Antibody edits against a cyanobacterial ArsR family regulator

The surface covered by the binder spans helices, strands and connecting loops of an ArsR family transcriptional regulator from Cyanobacterium. It mixes charged and polar side chains with aromatic and aliphatic ones.

Target sequence: MVELKIFPSHYKGEQTRQNIIKFLSENNGKNPEQIALAINKSVVQTKRQLSKLLSVGAIVKRDNLYFITPKAHNVNITDYWH

The binder is an antibody Fv, and it starts as: VH: QVQLTESGPGLVAPSQSLSITCTVSGFSLTSYEVHWVRQPPGKGLEWLVVIEIDGNTYYNSALKSRLSISKDNSKSQVFLKMNSLQTDDTAMYYCARGIKMAYWGQGTTLTVSS VL: DIELTQSPATLSVTPGDSVSLSCRASQSSLLPLHWYQQKSHESPRLLIKYISTLESGIPSRFSGSGSGTDFTLSINSVETEDFGMYFCQQNDFFIYTFGGGTKLEIK

Modelled complex:
């Protein structure tokens, strides 16, 4: 069961989080600067969205490198924060 | 259309070195990592090495002392070298694209025999 | 490094049977596990990604499940084209490991 499409389109950060997930699904262990470049966003905005993805377990961090987890493909991660 | 094609020497004597090439098309080596994986006859798959888009490399720890990988992005080629070949290095050698290894070449056979 | 142990080594079945193939990791990883199919004289084919997501073009009779150290590939009503080898694969960050494989063969 695939749930990766779960972010409502009216949340401003949702597309950025989806783009991060898409990039990390194809690119193992990248730092925020590499991710920001790949998704065409600022490093500051990218770090903000990475923090949200970390908090729900969609990604993990090791030595400032970020990795996708299987949870990234499940659940409406952002809808339950409000 | 994504393609990967391995080419190598076929037959090599023990103690010599293997050099095999993965030629890719339909994607850029600046956008996807490439792996080498081997399979001895009748046996399972053994991951050897990856070269990432930025040139970083990571090796199977048991084989690291004998392996090296490099690439030429402009020629769309990835190169595997393995030194000090022995008969148990006889295998099919594959290259594969991406962290999910979703695209594989046809493989090239290496036989190590006197 | 993670070791992946697949069982059984060989599974003999009649078309129409339903089967489960096991993959056990030597330690838990937070990173994805994938399944590959390899038919005789062919390259491996990605079958299931991220534990349970079917790759595009893979029939719905295939499914994947598991967590922690225990993972399962299930085939509901095996068809003749399903015979071959099945491998699980997981990485410990930058080191990639394949299981030893399960051979699915006709009884």
């Amino acid at each position: 069961m695939v749930e990766l499409k779960i972010f409502p389109s009216h949340y401003k950060g949702e597309q950025t989080r989806q783009n991060i997930i898409k990039f990390l699904s194809e690119n193992n262990g990248k730092n925020p600067e590499q991710i920001a470049l790949a998704i065409n966003k600022s490093v500051v905005q990218t770090k903000r969205q990475l923090s949200k993805l970390l908090s729900v377990g969609a990604i993990v961090k090791r030595d400032n490198l970020y990795f996708i987890t299987p949870k990234a493909h499940n659940v409406n991660i952002t809808d339950y924060w409000h | 259309q994504v393609q990967l094609t391995e080419s190598g020497p076929g037959l090599v004597a023990p103690s010599q070195s293997l050099s095999i090439t993965c030629t890719v098309s339909g994607f850029s080596l600046t956008s996807y990592e490439v792996h080498w994986v081997r399979q001895p006859p009748g046996k399972g798959l053994e991951w050897l090495v990856v070269i990432e888009i930025d040139g970083n490399t990571y090796y199977n720890s048991a084989l690291k002392s004998r392996l090296s990988i490099s690439k030429d992005n402009s020629k769309s080629q990835v190169f595997l070298k393995m030194n000090s070949l022995q008969t148990d290095d006889t295998a099919m050698y594959y290259c594969a694209r991406g962290i999910k290894m979703a695209y594989w070449g046809q493989g090239t056979t290496l036989t190590v025999s006197s | 490094d993670i070791e992946l142990t697949q069982s059984p080594a060989t599974l003999s079945v009649t078309p129409g049977d339903s089967v489960s193939l096991s993959c056990r990791a030597s330690q838990s990883s937070l990173l994805p596990l994938h399944w590959y199919q390899q038919k005789s004289h062919e390259s491996p084919r990605l079958l299931i990604k991220y534990i349970s997501t079917l790759e595009s073009g893979i029939p719905s009779r295939f499914s994947g499940s598991g967590s922690g150290t225990d993972f399962t590939l299930s085939i509901n009503s095996v068809e003749t084209e399903d015979f071959g080898m099945y491998f699980c694969q997981q990485n410990d960050f930058f080191i990639y490991t394949f299981g030893g494989g399960t051979k699915l063969e006709i009884k």

On the target, F23, S25, E26, Q34, P70 and H73 lie in helices, V60, R62, F67 and I68 in strands, and N27, N28, K30 and T69 in loops. Binder residues are marked heavy or light and numbered sequentially along each chain, while unmarked residues are the target's.

All structures and binding effects here, however plausible, are computed and not measured. Each mutant is one edit away from the incumbent, the best design so far. The starting design has no reliable pose on the target.

Problem. What does Y to L at position 50 of the light chain, in CDR-L2, do?

Solution. It is predicted to diminish binding, and the starting design remains the incumbent. An aromatic ring gives way to a smaller aliphatic group, but neither design is placed reliably enough for contacts to explain the result.

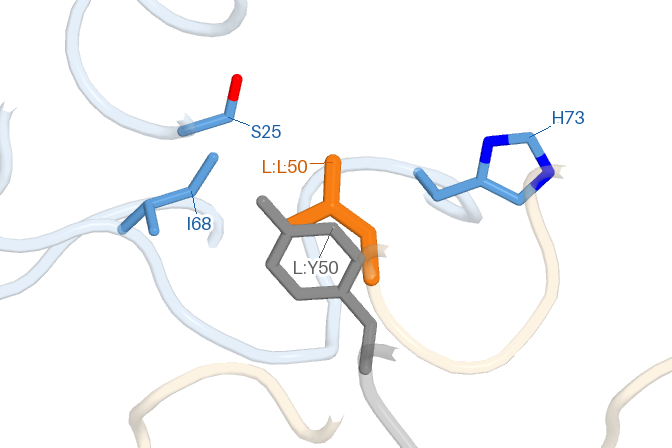
Light Y to L at position 50 near S25, I68 and H73, with the old side chain gray, the new one orange and target residues blue. Throughout, dashed lines are the polar contacts of just the one model drawn; a bond that most other predictions lack is treated as absent in the text.

Problem. How does I to V at heavy position 53, in CDR-H2, fare?

Solution. The mutant is predicted to bind more weakly and is dropped. Valine is one carbon shorter, but with both poses uncertain, no lost contact can be identified.

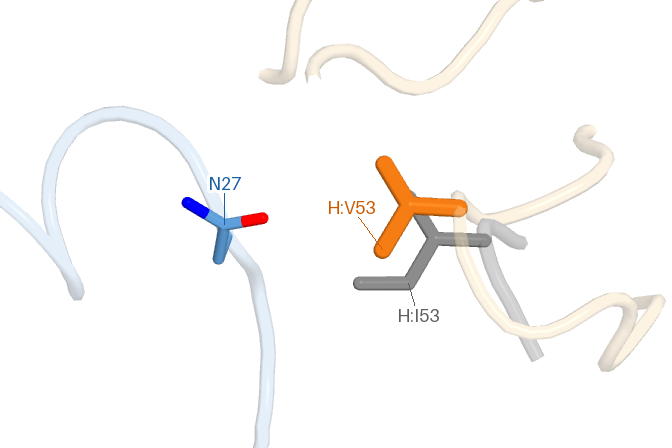
Heavy I to V at position 53, with N27.

Problem. What follows from D to T at light position 92, in CDR-L3?

Solution. This edit is predicted to diminish binding, so the incumbent stands. It removes a negative charge, whose role the two unreliable poses leave unexplained.

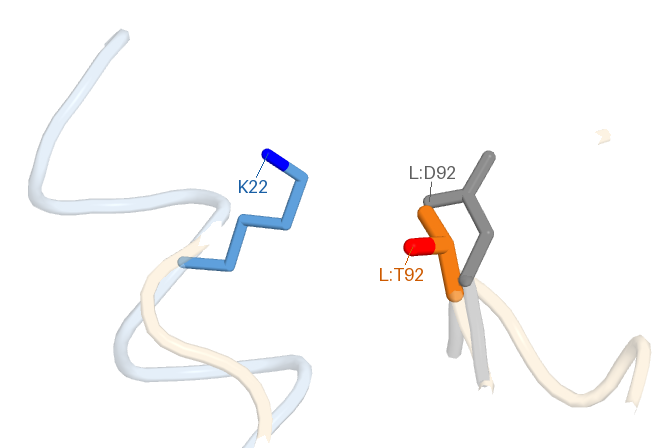
Light D to T at position 92 near K22, with the old binder laid onto the new pose.

Problem. What about F to N at light position 94, in the same loop?

Solution. The mutant is predicted to bind more tightly and becomes the incumbent. The model now settles on a pose, with light N94 resting against F67. A smaller, polar side chain may fit this edge of the site better than a bulky ring, though there is no dependable earlier pose for comparison.

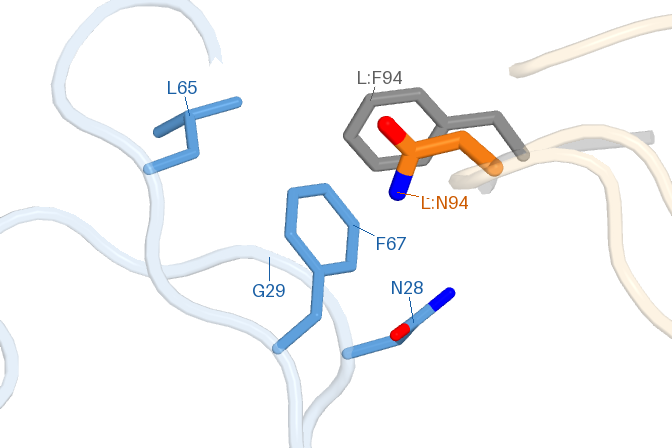
Light F to N at position 94, with N28, G29, L65 and F67.

Problem. On this incumbent, what does Y to L at light position 50 do?

Solution. It is again predicted to diminish binding and is discarded. Light Y50 lies against P70 and H73, whereas the leucine mutant has no reliable pose. A flat aromatic face probably suits those two rings better than a branched chain does.

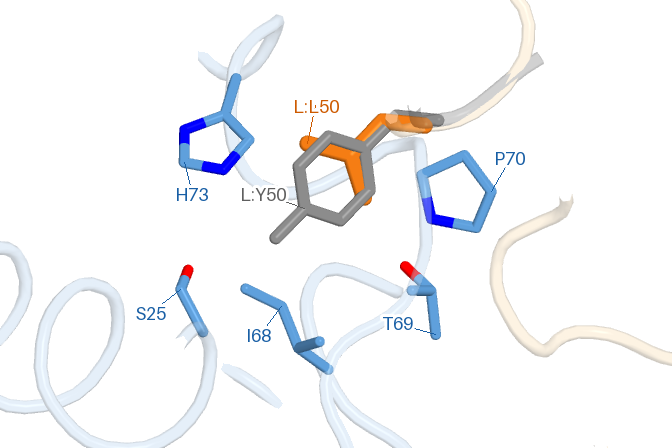
Light Y to L at position 50, with S25, I68, T69, P70 and H73.

Problem. What is the effect of G to L at heavy position 98, in CDR-H3?

Solution. The mutant is predicted to bind much more weakly and is rejected. Heavy G98 makes no steady target contact, yet leucine leaves the pose uncertain. The loop may need glycine's small size or backbone freedom.

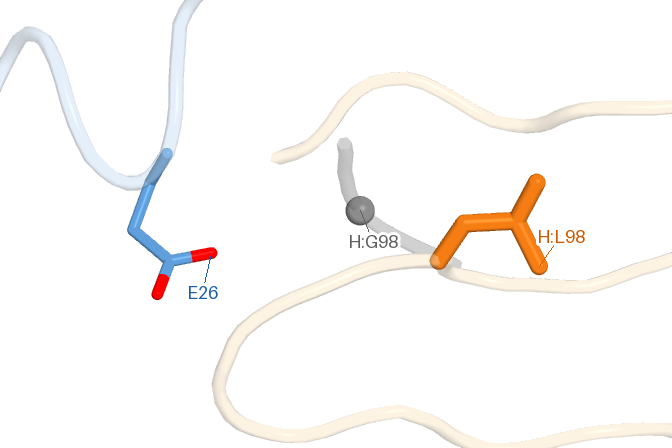
Heavy G to L at position 98 near E26, overlaid on the incumbent's pose.

Problem. How does F to V at light position 93, in CDR-L3, compare?

Solution. It is predicted to diminish binding greatly, and phenylalanine stays. Light F93 packs against R62 and F67, and its backbone hydrogen-bonds to N28. With valine the pose becomes unreliable, perhaps because the short side chain cannot span both packing partners.

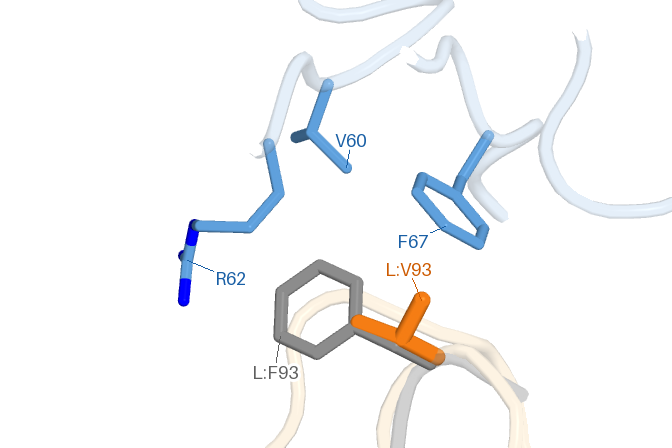
Light F to V at position 93 near V60, R62 and F67, overlaid on the incumbent's pose.

Problem. And F to K at light position 93?

Solution. This mutant too is predicted to bind far more weakly and is set aside. Its pose is also uncertain. Lysine has length but lacks the ring that meets F67, and it would bring a positive charge near R62. Both substitutions suggest a need for a broad, uncharged face.

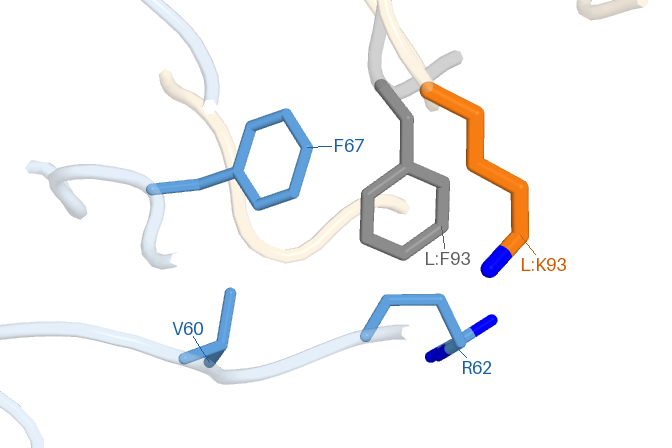
Light F to K at position 93 near V60, R62 and F67, overlaid on the incumbent's pose.

Problem. What happens with E to S at heavy position 52, in CDR-H2?

Solution. The edit is predicted to diminish binding and is not kept. Heavy E52 forms a salt bridge with K30, while serine only grazes that lysine. The loss of both charge and reach is the likely cause.

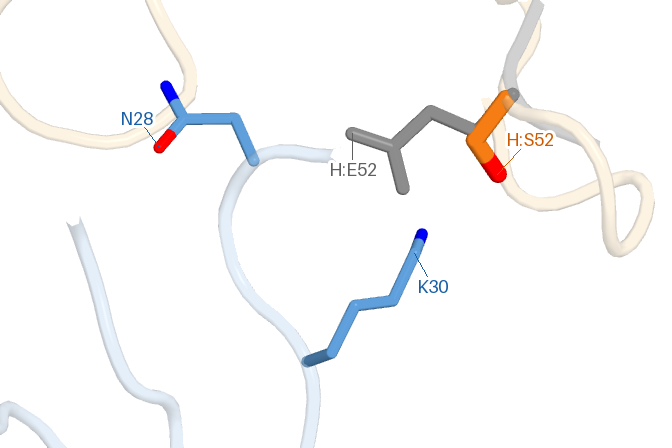
Heavy E to S at position 52, with N28 and K30.

Problem. How does N to T at light position 94 turn out?

Solution. The mutant is predicted to bind much more weakly, so asparagine remains. Light N94 touches F67, but threonine, like the original phenylalanine, yields no dependable pose. Being small and polar is apparently not enough, and asparagine's shape or backbone preferences may matter.

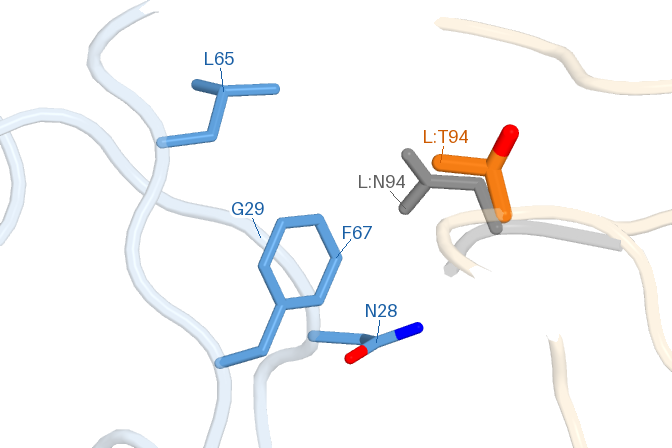
Light N to T at position 94 near N28, G29, L65 and F67, overlaid on the incumbent's pose.

Problem. What does K to T at heavy position 100, in CDR-H3, do?

Solution. It is predicted to diminish binding, leaving the incumbent unchanged. Heavy K100 makes a salt bridge with E26 and a hydrogen bond to the backbone of S25. The mutant cannot be placed with confidence, and short, neutral threonine is unlikely to replace either interaction.

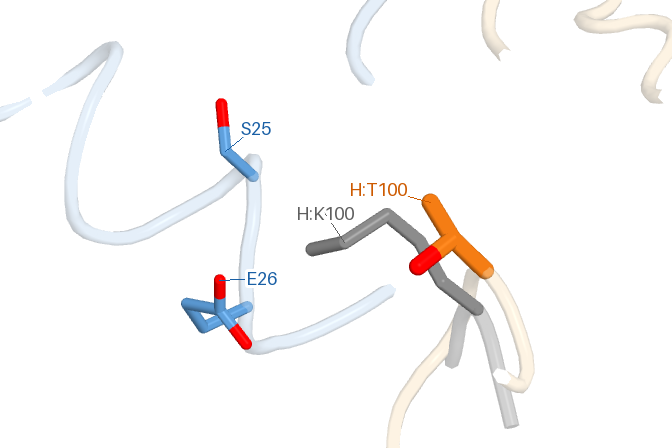
Heavy K to T at position 100, with S25 and E26.

Problem. What comes of L to F at light position 31, in CDR-L1?

Solution. The mutant is predicted to bind far more weakly and is dropped. Light L31 sits against F67, and with phenylalanine the pose is no longer trustworthy. A larger, stiffer side chain may crowd a spot that leucine already fills.

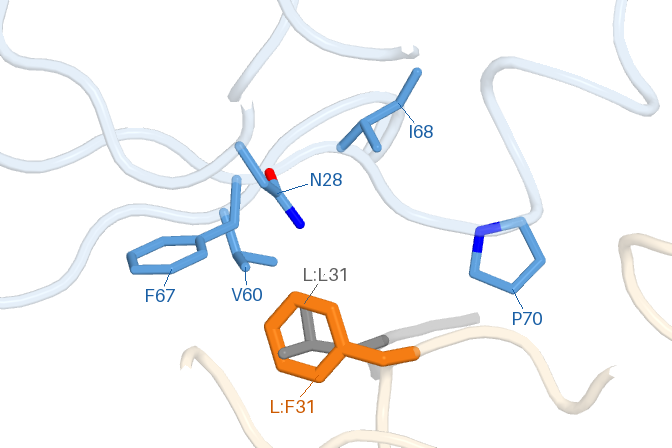
Light L to F at position 31, with N28, V60, F67, I68 and P70.

Problem. How does I to N at heavy position 99, in CDR-H3, fare?

Solution. It is predicted to boost binding greatly, and this mutant becomes the incumbent. Heavy I99 packs against E26 and N28. Asparagine keeps both contacts and adds a backbone-to-backbone hydrogen bond with E26, so it may suit this polar stretch better.

The interface also shifts. The backbone of heavy S31 now hydrogen-bonds to N27, and heavy I53 meets F23 and N27. Light P32 leaves P70, while light Y96 and the backbone of light F93 lose hydrogen bonds to N28. The gain may reflect this whole rearrangement.

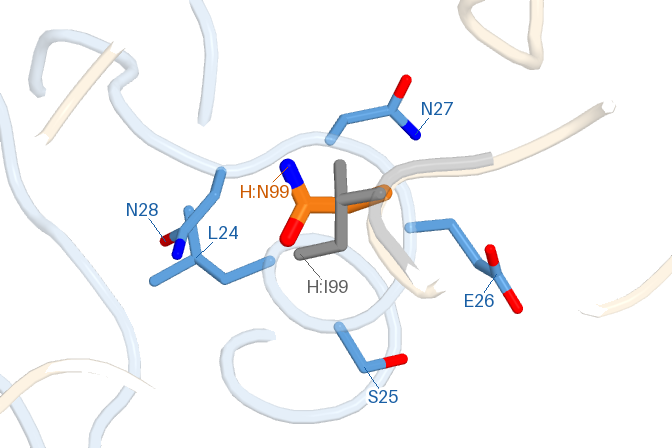
Heavy I to N at position 99, with L24, S25, E26, N27 and N28.

Problem. What is the effect of E to V at heavy position 52?

Solution. The mutant is predicted to bind much more weakly and is rejected. The salt bridge to K30 dwindles to a glancing contact, and heavy N99 loses its backbone-to-backbone bond with E26. As with serine, a short neutral residue seems unable to hold K30.

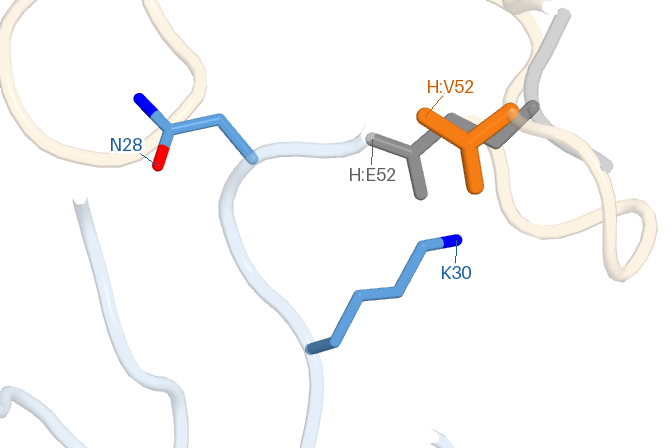
Heavy E to V at position 52, with N28 and K30.

Problem. What follows from L to F at light position 33, in CDR-L1?

Solution. This edit is predicted to boost binding and is carried forward. Neither side chain steadily touches the target. Elsewhere, the backbones of heavy E33 and heavy N99 gain hydrogen bonds to N27 and E26 respectively, and light N94 leaves F67. The effect is presumably indirect, perhaps through packing within the antibody.

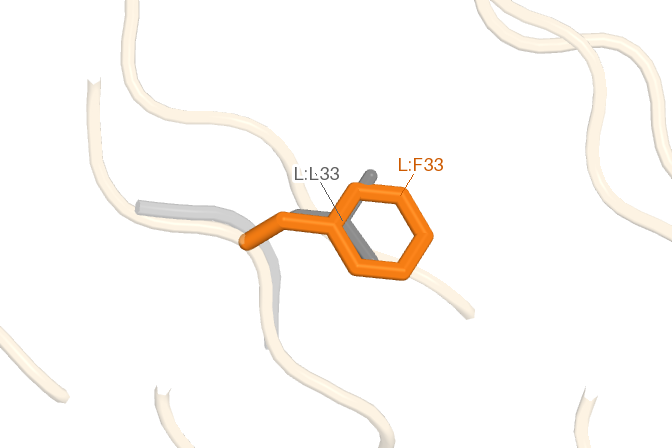
Light L to F at position 33, with no target residue close enough to draw.

Problem. On this incumbent, what does F to V at light position 93 do?

Solution. The mutant is predicted to bind far more weakly, and the incumbent stands. Light F93 reaches both R62 and F67, but valine reaches only F67. The hydrogen bonds just gained by heavy E33 and heavy N99 also disappear, suggesting that the ring steadies the wider interface.

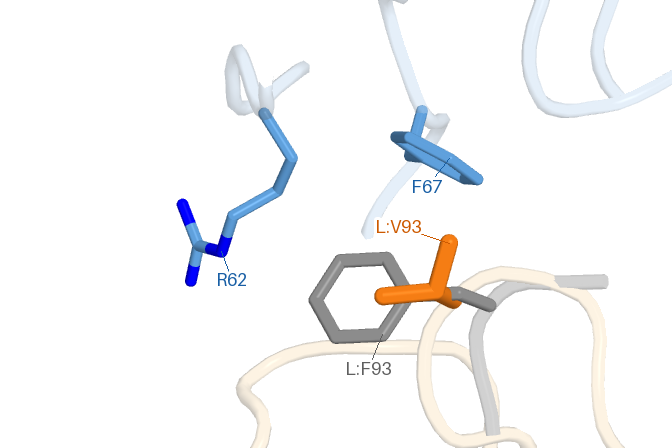
Light F to V at position 93, with R62 and F67.

The best design carries three edits: F to N at light position 94, I to N at heavy position 99, and L to F at light position 33. It has a confidently modelled interface and is predicted to bind far more tightly than the start.

Final sequences: VH: QVQLTESGPGLVAPSQSLSITCTVSGFSLTSYEVHWVRQPPGKGLEWLVVIEIDGNTYYNSALKSRLSISKDNSKSQVFLKMNSLQTDDTAMYYCARGNKMAYWGQGTTLTVSS VL: DIELTQSPATLSVTPGDSVSLSCRASQSSLLPFHWYQQKSHESPRLLIKYISTLESGIPSRFSGSGSGTDFTLSINSVETEDFGMYFCQQNDFNIYTFGGGTKLEIK

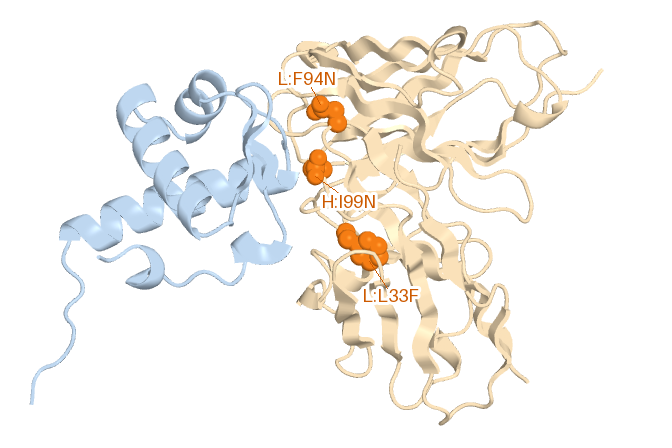
The final complex, with the target pale blue, the binder pale orange and the changed side chains as orange spheres.

The predictions favor a largely polar heavy-chain surface: an acid at position 52 for K30, a base at 100 for E26, and asparagine at 99 for backbone bonding to E26. Glycine is preferred at heavy 98, and isoleucine at heavy 53 beside F23 and N27. The model also shows heavy D54 hydrogen-bonding to Q34 and heavy Y32 against E26, though neither is tested by an edit.

On the light chain, they favor shape-matched packing: aromatic rings at 93 for R62 and F67 and at 50 for P70 and H73, and leucine at 31 for F67. Light L30, P32 and I51, also untested, cover V60, I68 and P70 respectively. Light N94 and light F33 are favored despite having no steady target contact in the final model. The predictions argue against neutralizing either salt bridge, replacing the rings at light 50 and 93 with non-aromatic side chains, or adding bulk at heavy 98 or light 31.